Student: What is the target, and where does the binder sit?

Tutor: It is a relaxase/mobilization nuclease domain-containing protein from Flavobacteriaceae. Two helices of a 91-residue minibinder lie against a site of loops, helices and strand residues, mixing hydrophobic side chains with polar and basic ones. Every structure and effect on binding described here comes from computation rather than experiment.

Student: Here is the target sequence: MIIKEKPIKNYKGLEGVLRYILSKEVDDGFIHTRFIGGDRAFKKQMEASGDDAQTHSIIAERRLQNMLAVYKQNDAKRIHKRSNETKFHHSIISFHKADKLSAEDLLKTCKQFIKVRYPKSIVCGVSHHDKSHLHIHVIGSHVQLSGVTNYYTKKQFSEVKNRMELWQDKELNVSHSKVLHVKKKSKAYLKMRNTN

And here is the starting binder, our first working design: MFSEEDIDADDLSELIQYAKFRLSVNSAGSFDDSSIDTAKDIALDFLEMLAEEYDIEFSEENESEYEALYMKLVRILIAALRNKNFRRYLQ

Structure prediction before any mutation:
């Protein structure tokens, strides 16, 4: 898989990205959130509204405003405030369509990326499709639930990419989306080193 | 499988602090969500995060244990949110 990450430095940028990724929602896609809340209320309101497109648009706007409020207030918990600091991250995970990955495969990939990159953080993941690729958009807060930042060095982010590639080779059936060939340490080898 | 004993006290305290903070967002009126529903959503996310930390996958074999722990977390969060003394310390 290809993984790219872009900084988001202000709340206007956050709103723009969230509106974009949520507007591209597809029937066979997913929206996944962690530590945002409001999923039960959104589902209840959508089910109760039937097929009224205007009501659906109002409910979707309320969800977006809730997501924005949560991200903004989490950023306010930042322990060490600096000028021009990154506030959020926009990560894009891409697979070639020839690998024919399902929405479930993409959701598993999203959850694995959150585990590796944003384990104790507010996050939203949304699947998109284009002509030749499957995309997962992940909006991660730079501020963990504790107020500690998600700063990763170039080396640490390279390790994230390597861990995701190893996970892909183990858990997914891909041939067109491979980027790196990383030597794997087997679980049996690791167990031998860690004595019984 | 993990139990209530596998939950680090610092992680639980962090969760309680976050849940209270998240409810202040609801009080600002951005989305009409109940305090109980918010506590349930946060508890589920926390349980999923812990399962990932321990490399435990959801299955039919462990469904009842997950549900029992989830319900305990929800009760803890609701009780903490109703405690006046907690709110005084946290403002």
């Amino acid at each position: 898989m290809i993984i790219k990450e872009k900084p988001i430095k202000n709340y206007k940028g956050l709103e723009g990205v969230l509106r974009y990724i949520l507007s591209k929602e597809v029937d066979d896609g997913f929206i996944h959130t962690r530590f945002i809340g409001g999923d039960r209320a959104f589902k209840k309101q959508m089910e109760a509204s039937g097929d009224d497109a205007q009501t659906h648009s109002i409910i979707a706007e309320r969800r977006l405003q809730n997501m924005l409020a949560v991200y903004k207030q989490n950023d306010a918990k930042r322990i060490h405030k600096r000028s021009n600091e990154t506030k959020f991250h926009h990560s894009i995970i891409s697979f070639h369509k020839a690998d024919k990955l399902s929405a479930e495969d993409l959701l598993k990939t999203c959850k694995q990326f959150i585990k590796v990159r944003y384990p104790k953080s507010i996050v939203c993941g949304v699947s998109h499709h284009d002509k030749s690729h499957l995309h997962i958009h992940v909006i991660g807060s730079h501020v963990q639930l504790s107020g500690v930042t998600n700063y990763y060095t170039k080396k640490q982010f390279s390790e994230v990419k390597n861990r995701m590639e190893l996970w892909q080779d183990k858990e997914l059936n891909v041939s067109h989306s491979k980027v790196l060939h990383v030597k794997k340490k087997s679980k049996a080898y690791l167990k031998m080193r860690n004595t019984n | 499988m993990f139990s209530e004993e596998d939950i680090d006290a610092d992680d639980l305290s962090e969760l309680i602090q976050y849940a209270k903070f998240r409810l202040s967002v609801n009080s600002a009126g951005s989305f009409d969500d109940s305090s109980i529903d918010t506590a349930k959503d946060i508890a589920l996310d926390f349980l999923e995060m812990l399962a990932e930390e321990y490399d435990i996958e959801f299955s039919e074999e462990n469904e009842s244990e997950y549900e029992a722990l989830y319900m305990k977390l929800v009760r803890i969060l609701i009780a903490a949110l109703r405690n006046k003394n907690f709110r005084r310390y946290l403002q």

What does E53N do in the binder's second helix?

Tutor: It gives a predicted loss. E53 has no steady target contact, and N53 only grazes target R34, K115 and P119. Those contacts don't explain the result, though removing negative charge near basic residues may matter.

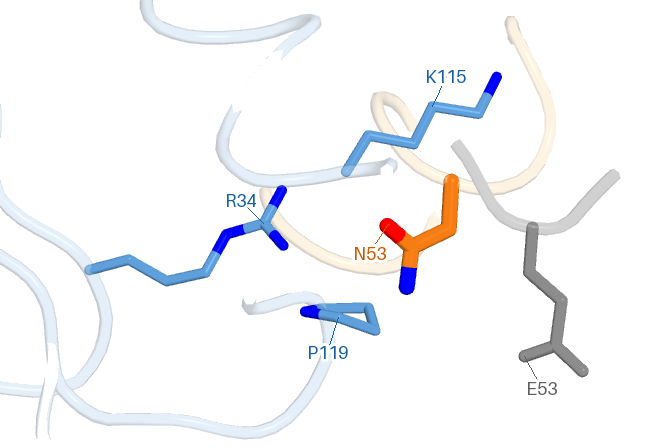
E53N beside target R34, K115 and P119, with the old side chain gray, the new one orange and target residues blue. In every panel, a dashed line is a polar contact in that particular model; some don't hold up in repeat predictions, and the text doesn't count them.

Student: What about Y18R/F31W/D41E/E48M?

Tutor: A large predicted loss, with no reliable binding pose. In the working design, Y18 rests against target F35 and L145, D41 and E48 form salt bridges with target R40 and R34 respectively, and loop residue F31 has no steady partner. No single change can be blamed.

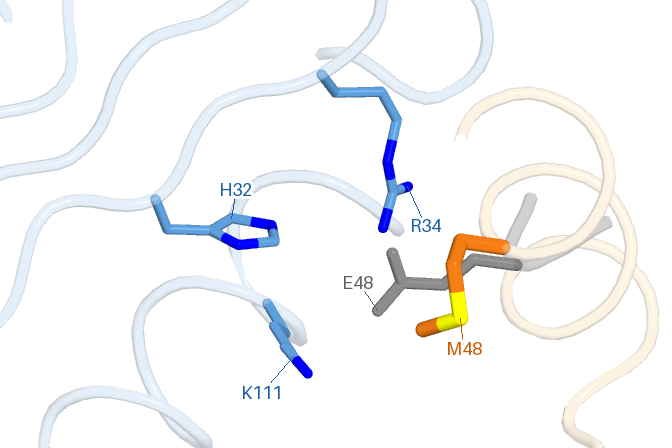
E48M, overlaid on the working design's pose, with target H32, R34 and K111.

Student: And R22N/D37N/D45N/E48I?

Tutor: The predicted loss is large, and this mutant cannot be placed reliably. Binder R22 and D45 originally hydrogen-bond to the target backbone at I36 and F35, while D37 and E48 pair with target K44 and R34. Stripping acids plausibly suits this basic surface poorly.

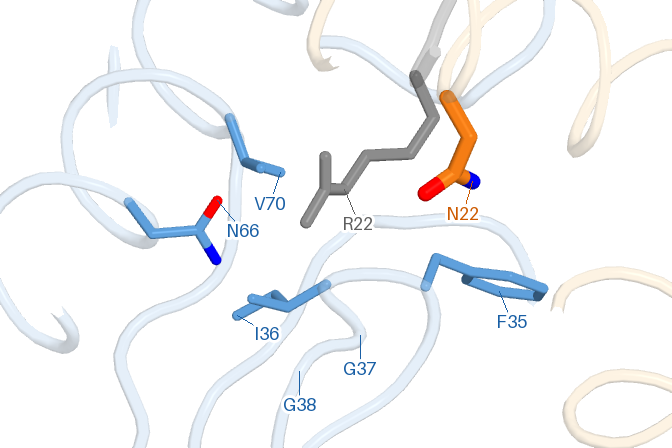
R22N with target I36, G37, N66 and V70.

Student: What happens with E48R alone?

Tutor: It brings a large predicted loss and leaves the pose uncertain. The salt bridge to target R34 needs an acid, and an arginine here probably repels that partner.

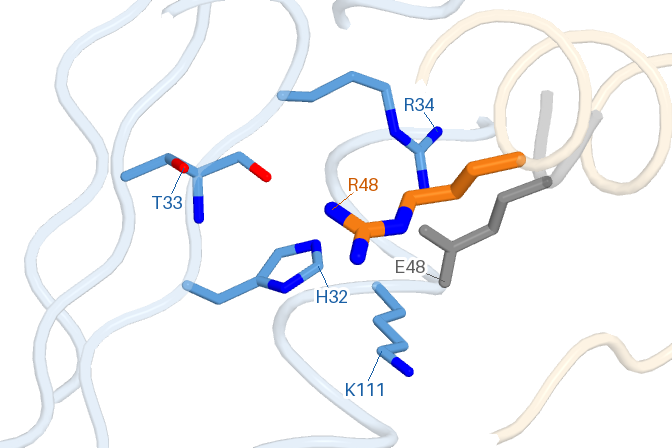
E48R, overlaid on the working design's pose, near target H32, R34 and K111.

Student: How does R22I fare, in the first helix?

Tutor: Predicted binding is essentially unchanged, so it isn't kept. Arginine's hydrogen bond to the target I36 backbone gives way to isoleucine packing against target V70, while binder N26 gains a hydrogen bond to target N66. These may roughly cancel.

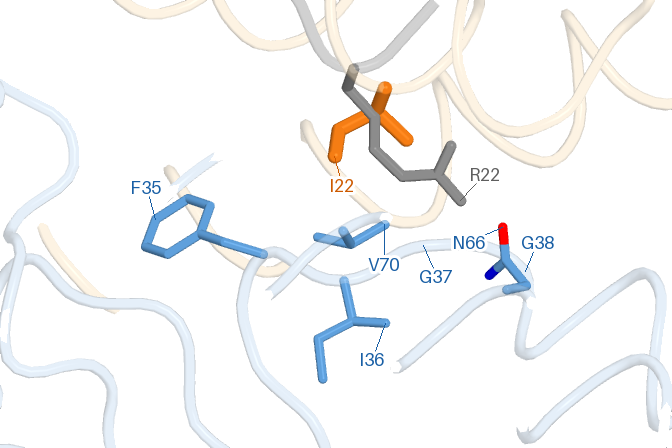
R22I with target I36, N66 and V70.

Student: What about D11S/E14R/E48R/E52Q?

Tutor: This mutant shows a large predicted loss and no dependable pose. Binder D11 and E14 lack steady contacts, but E48 and E52 both pair with target R34. E48R, damaging alone, could be explanation enough.

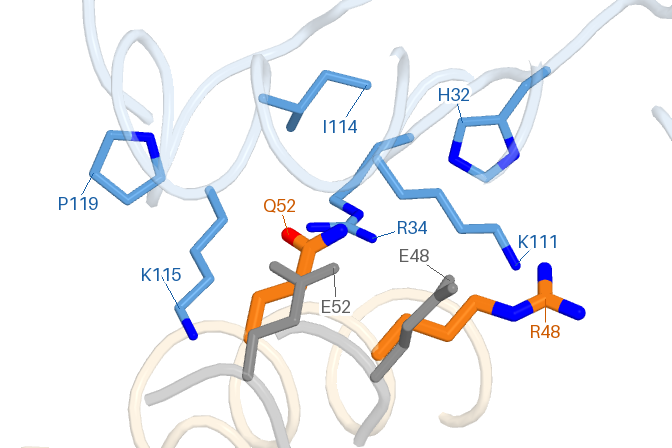
E52Q and E48R, overlaid on the working design's pose, near target R34, K111 and K115.

Student: And Y18F by itself?

Tutor: A large predicted loss follows, with the placement unresolved. Phenylalanine keeps the ring but lacks the hydroxyl, suggesting that tyrosine's hydrogen bond to the target F35 backbone helps anchor this design.

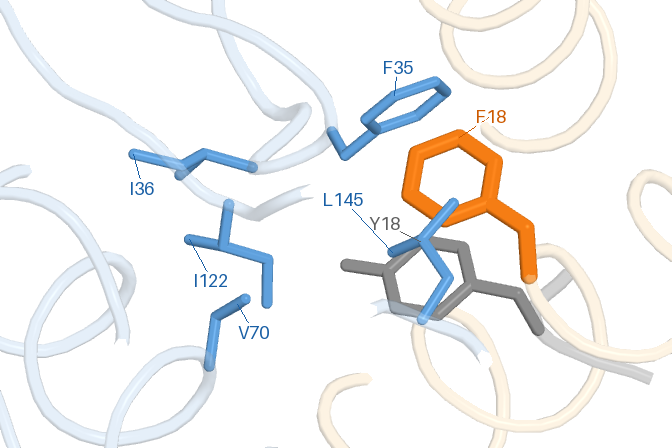
Y18F, overlaid on the working design's pose, with target F35, I122 and L145.

Student: What does Y18L/R22L/D37E/D45G do?

Tutor: It gives a predicted loss, without a trustworthy pose. The side chains that hydrogen-bond to the target backbone at F35 and I36 are gone, and glycine may loosen the second helix. The contacts don't explain why this costs less than Y18F.

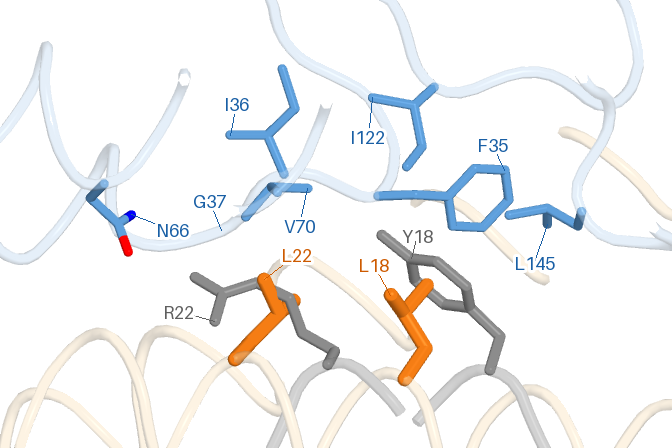
Y18L and R22L with target F35, I36, V70 and L145.

Student: How about I42P?

Tutor: The predicted loss is large, and no clear pose emerges. Binder I42 has no steady target contact, so the likely cause is proline disrupting the second helix. The working design is still the starting sequence.

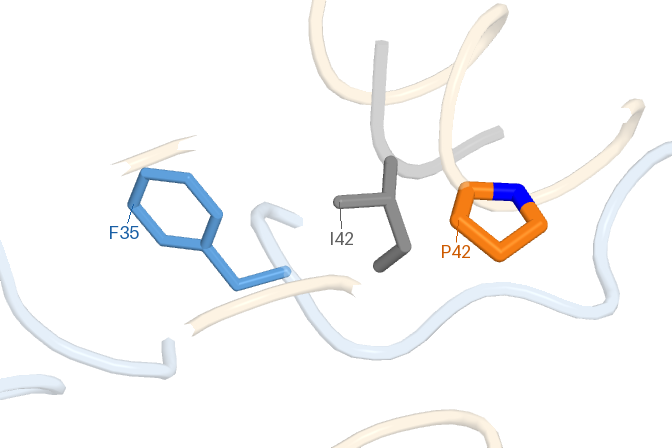
I42P near target F35.

Student: What happens with Y18F/F21L/M49I/E52D?

Tutor: A predicted gain makes this the working design. The pose shifts, and F18 keeps its packing against target F35 without the hydrogen bond. L21 retains target Q73 and N74 but trades K77 for the hydrophobic V70 and I122, a plausible match for leucine. I49 lies against target R34 and F35, where methionine met F35 and K120. D52 moves the salt bridge from target R34 to K111 and makes a backbone hydrogen bond to K115.

Binder E14, Q17 and R22 also gain packing against target F35, L145 and G37, respectively. The new arrangement may be why Y18F is now tolerated, but no change earns the credit alone.

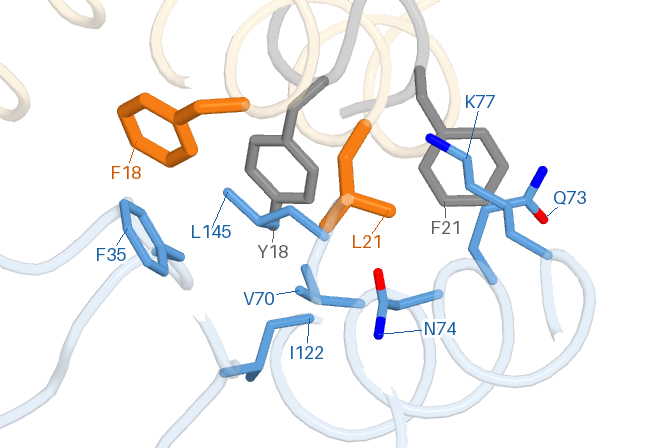
F21L and Y18F with target F35, V70, Q73, N74 and I122.

Student: From there, what about K20D/D45Q/E48Q/I49L?

Tutor: That is a predicted loss. Binder D45 and E48 now pair with target R40, and neutral glutamines give up those salt bridges. The pose shifts, and binder D41 and L44 lose R40 too. New hydrogen bonds, including one from Q45 to the target F35 backbone, apparently don't compensate. Binder positions 20 and 49 keep similar contacts.

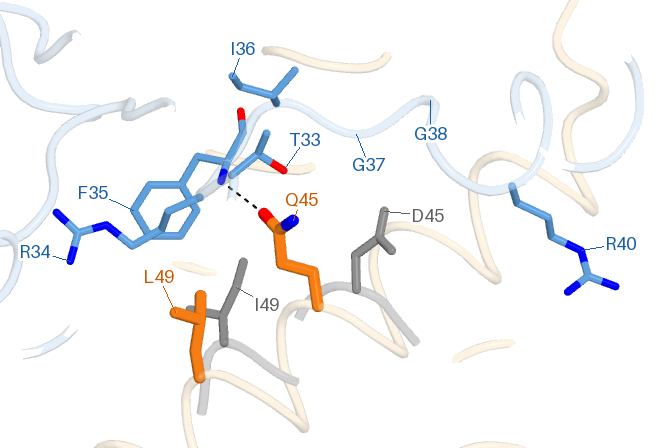
D45Q and I49L with target R34, F35 and R40.

Student: And E14D/L21Q/N26L/D52Q?

Tutor: It produces a large predicted loss and no reliable placement. Binder E14 pairs with target K120 beforehand, and N26 only brushes target N66. Making L21 polar and removing D52's charge opposite target K111 are plausible causes, though neither is isolated.

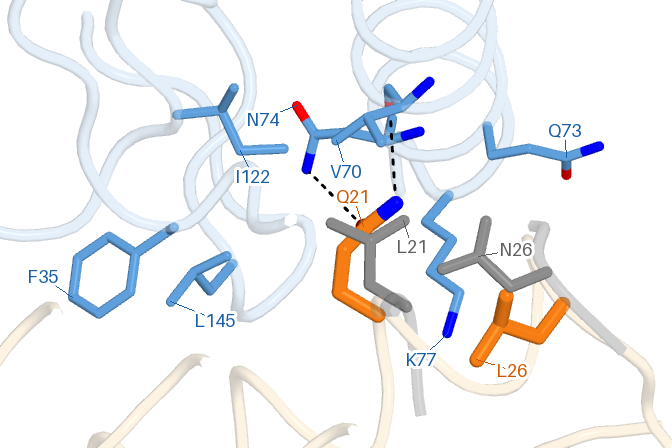
L21Q and N26L with target V70, Q73, N74 and I122.

Student: What does R22I do in this working design?

Tutor: Here it yields a predicted gain and is kept. Arginine rests against target G37, whereas isoleucine reaches the hydrophobic I36 and V70. Unlike before, there is no backbone hydrogen bond to sacrifice, which may explain the different outcome.

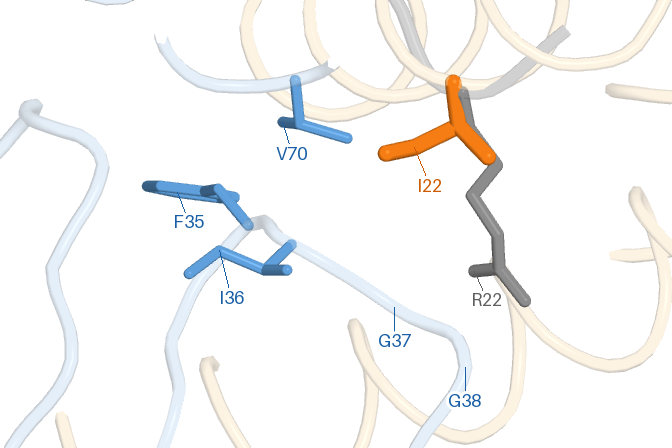
R22I with target I36, G37 and V70.

Student: How does L44Y fare, in the second helix?

Tutor: Predicted binding stays about level, so leucine remains. Either side chain lies against target R40, but with tyrosine, binder D41 loses its backbone hydrogen bond to R40, and D45 and E48 their salt bridges. An aromatic ring against arginine may offset that.

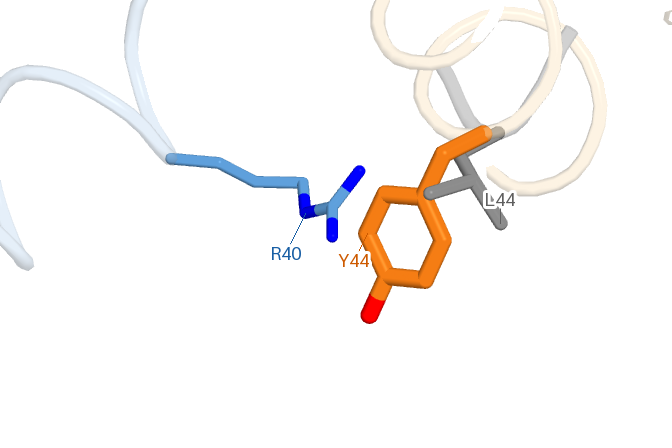
L44Y beside target R40.

Student: And D6E/E14D/L44Y/E53N?

Tutor: This mutant gives a predicted gain and becomes the working design. The shorter D14 keeps glutamate's contact with target F35 and salt bridge to K120, and adds packing against K120. N53 hydrogen-bonds to target R34, replacing E53's backbone hydrogen bond to target K115. Y44 makes the same trade as before, and binder loop position 6 still has no steady contact.

E53N was unfavorable in the starting design, so the shifted pose may suit it better, but its own contribution is unknown.

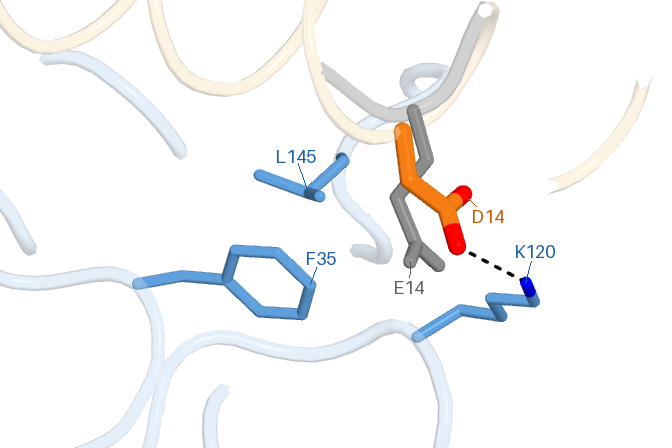
E14D with target F35, K120 and L145.

Student: What about D10Q/F18I/L21Y/F46Y?

Tutor: A large predicted loss. Q10 drops the salt bridge to target K120. The bulkier Y21 leaves target V70, Q73 and N74 for I122 and L145 as the pose shifts. I18 still meets target F35, but Y46 only skims it, where F46 packed. Binder D14, S24 and Y44 lose packing as well, and new hydrogen bonds from D41 and D45 to the target backbone seem insufficient.

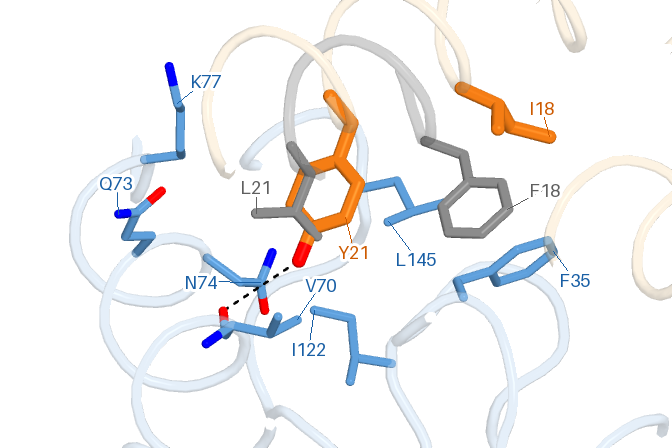
L21Y and F18I with target F35, V70, Q73, I122 and L145.

Student: Which design is best overall?

Tutor: The one carrying D6E/E14D/Y18F/F21L/R22I/L44Y/M49I/E52D/E53N, a large predicted gain over the start with a confidently modelled interface. Its sequence is: MFSEEEIDADDLSDLIQFAKLILSVNSAGSFDDSSIDTAKDIAYDFLEILADNYDIEFSEENESEYEALYMKLVRILIAALRNKNFRRYLQ

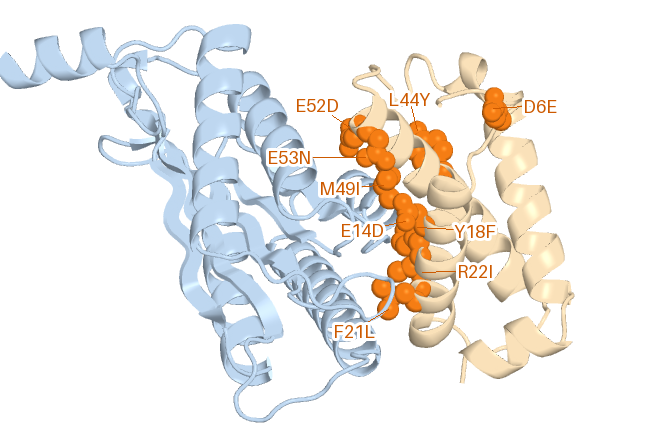
The final complex, with the target pale blue, the binder pale orange and side chains differing from the start as orange spheres.

Student: So what does this target want from a binder?

Tutor: The predictions favor a hydrophobic center with acidic edges. Binder F18, F46 and I49 gather around target F35, while aliphatic L21, I22 and V25 cover target V70 and its neighbors. At the edges, binder D10 and D14 pair with target K120, D52 with K111, and D55 with K115. Polar N53 hydrogen-bonds to target R34, and Y44 lies against target R40.

They disfavor proline within the second helix and positive charge at binder position 48. Less certainly, since those changes come in groups, they disfavor glutamine or tyrosine at 21 and neutralizing salt-bridging acids. Preferences at binder positions 18, 22 and 53 appear to depend on context, so a change rejected in one pose can deserve another look in a new one.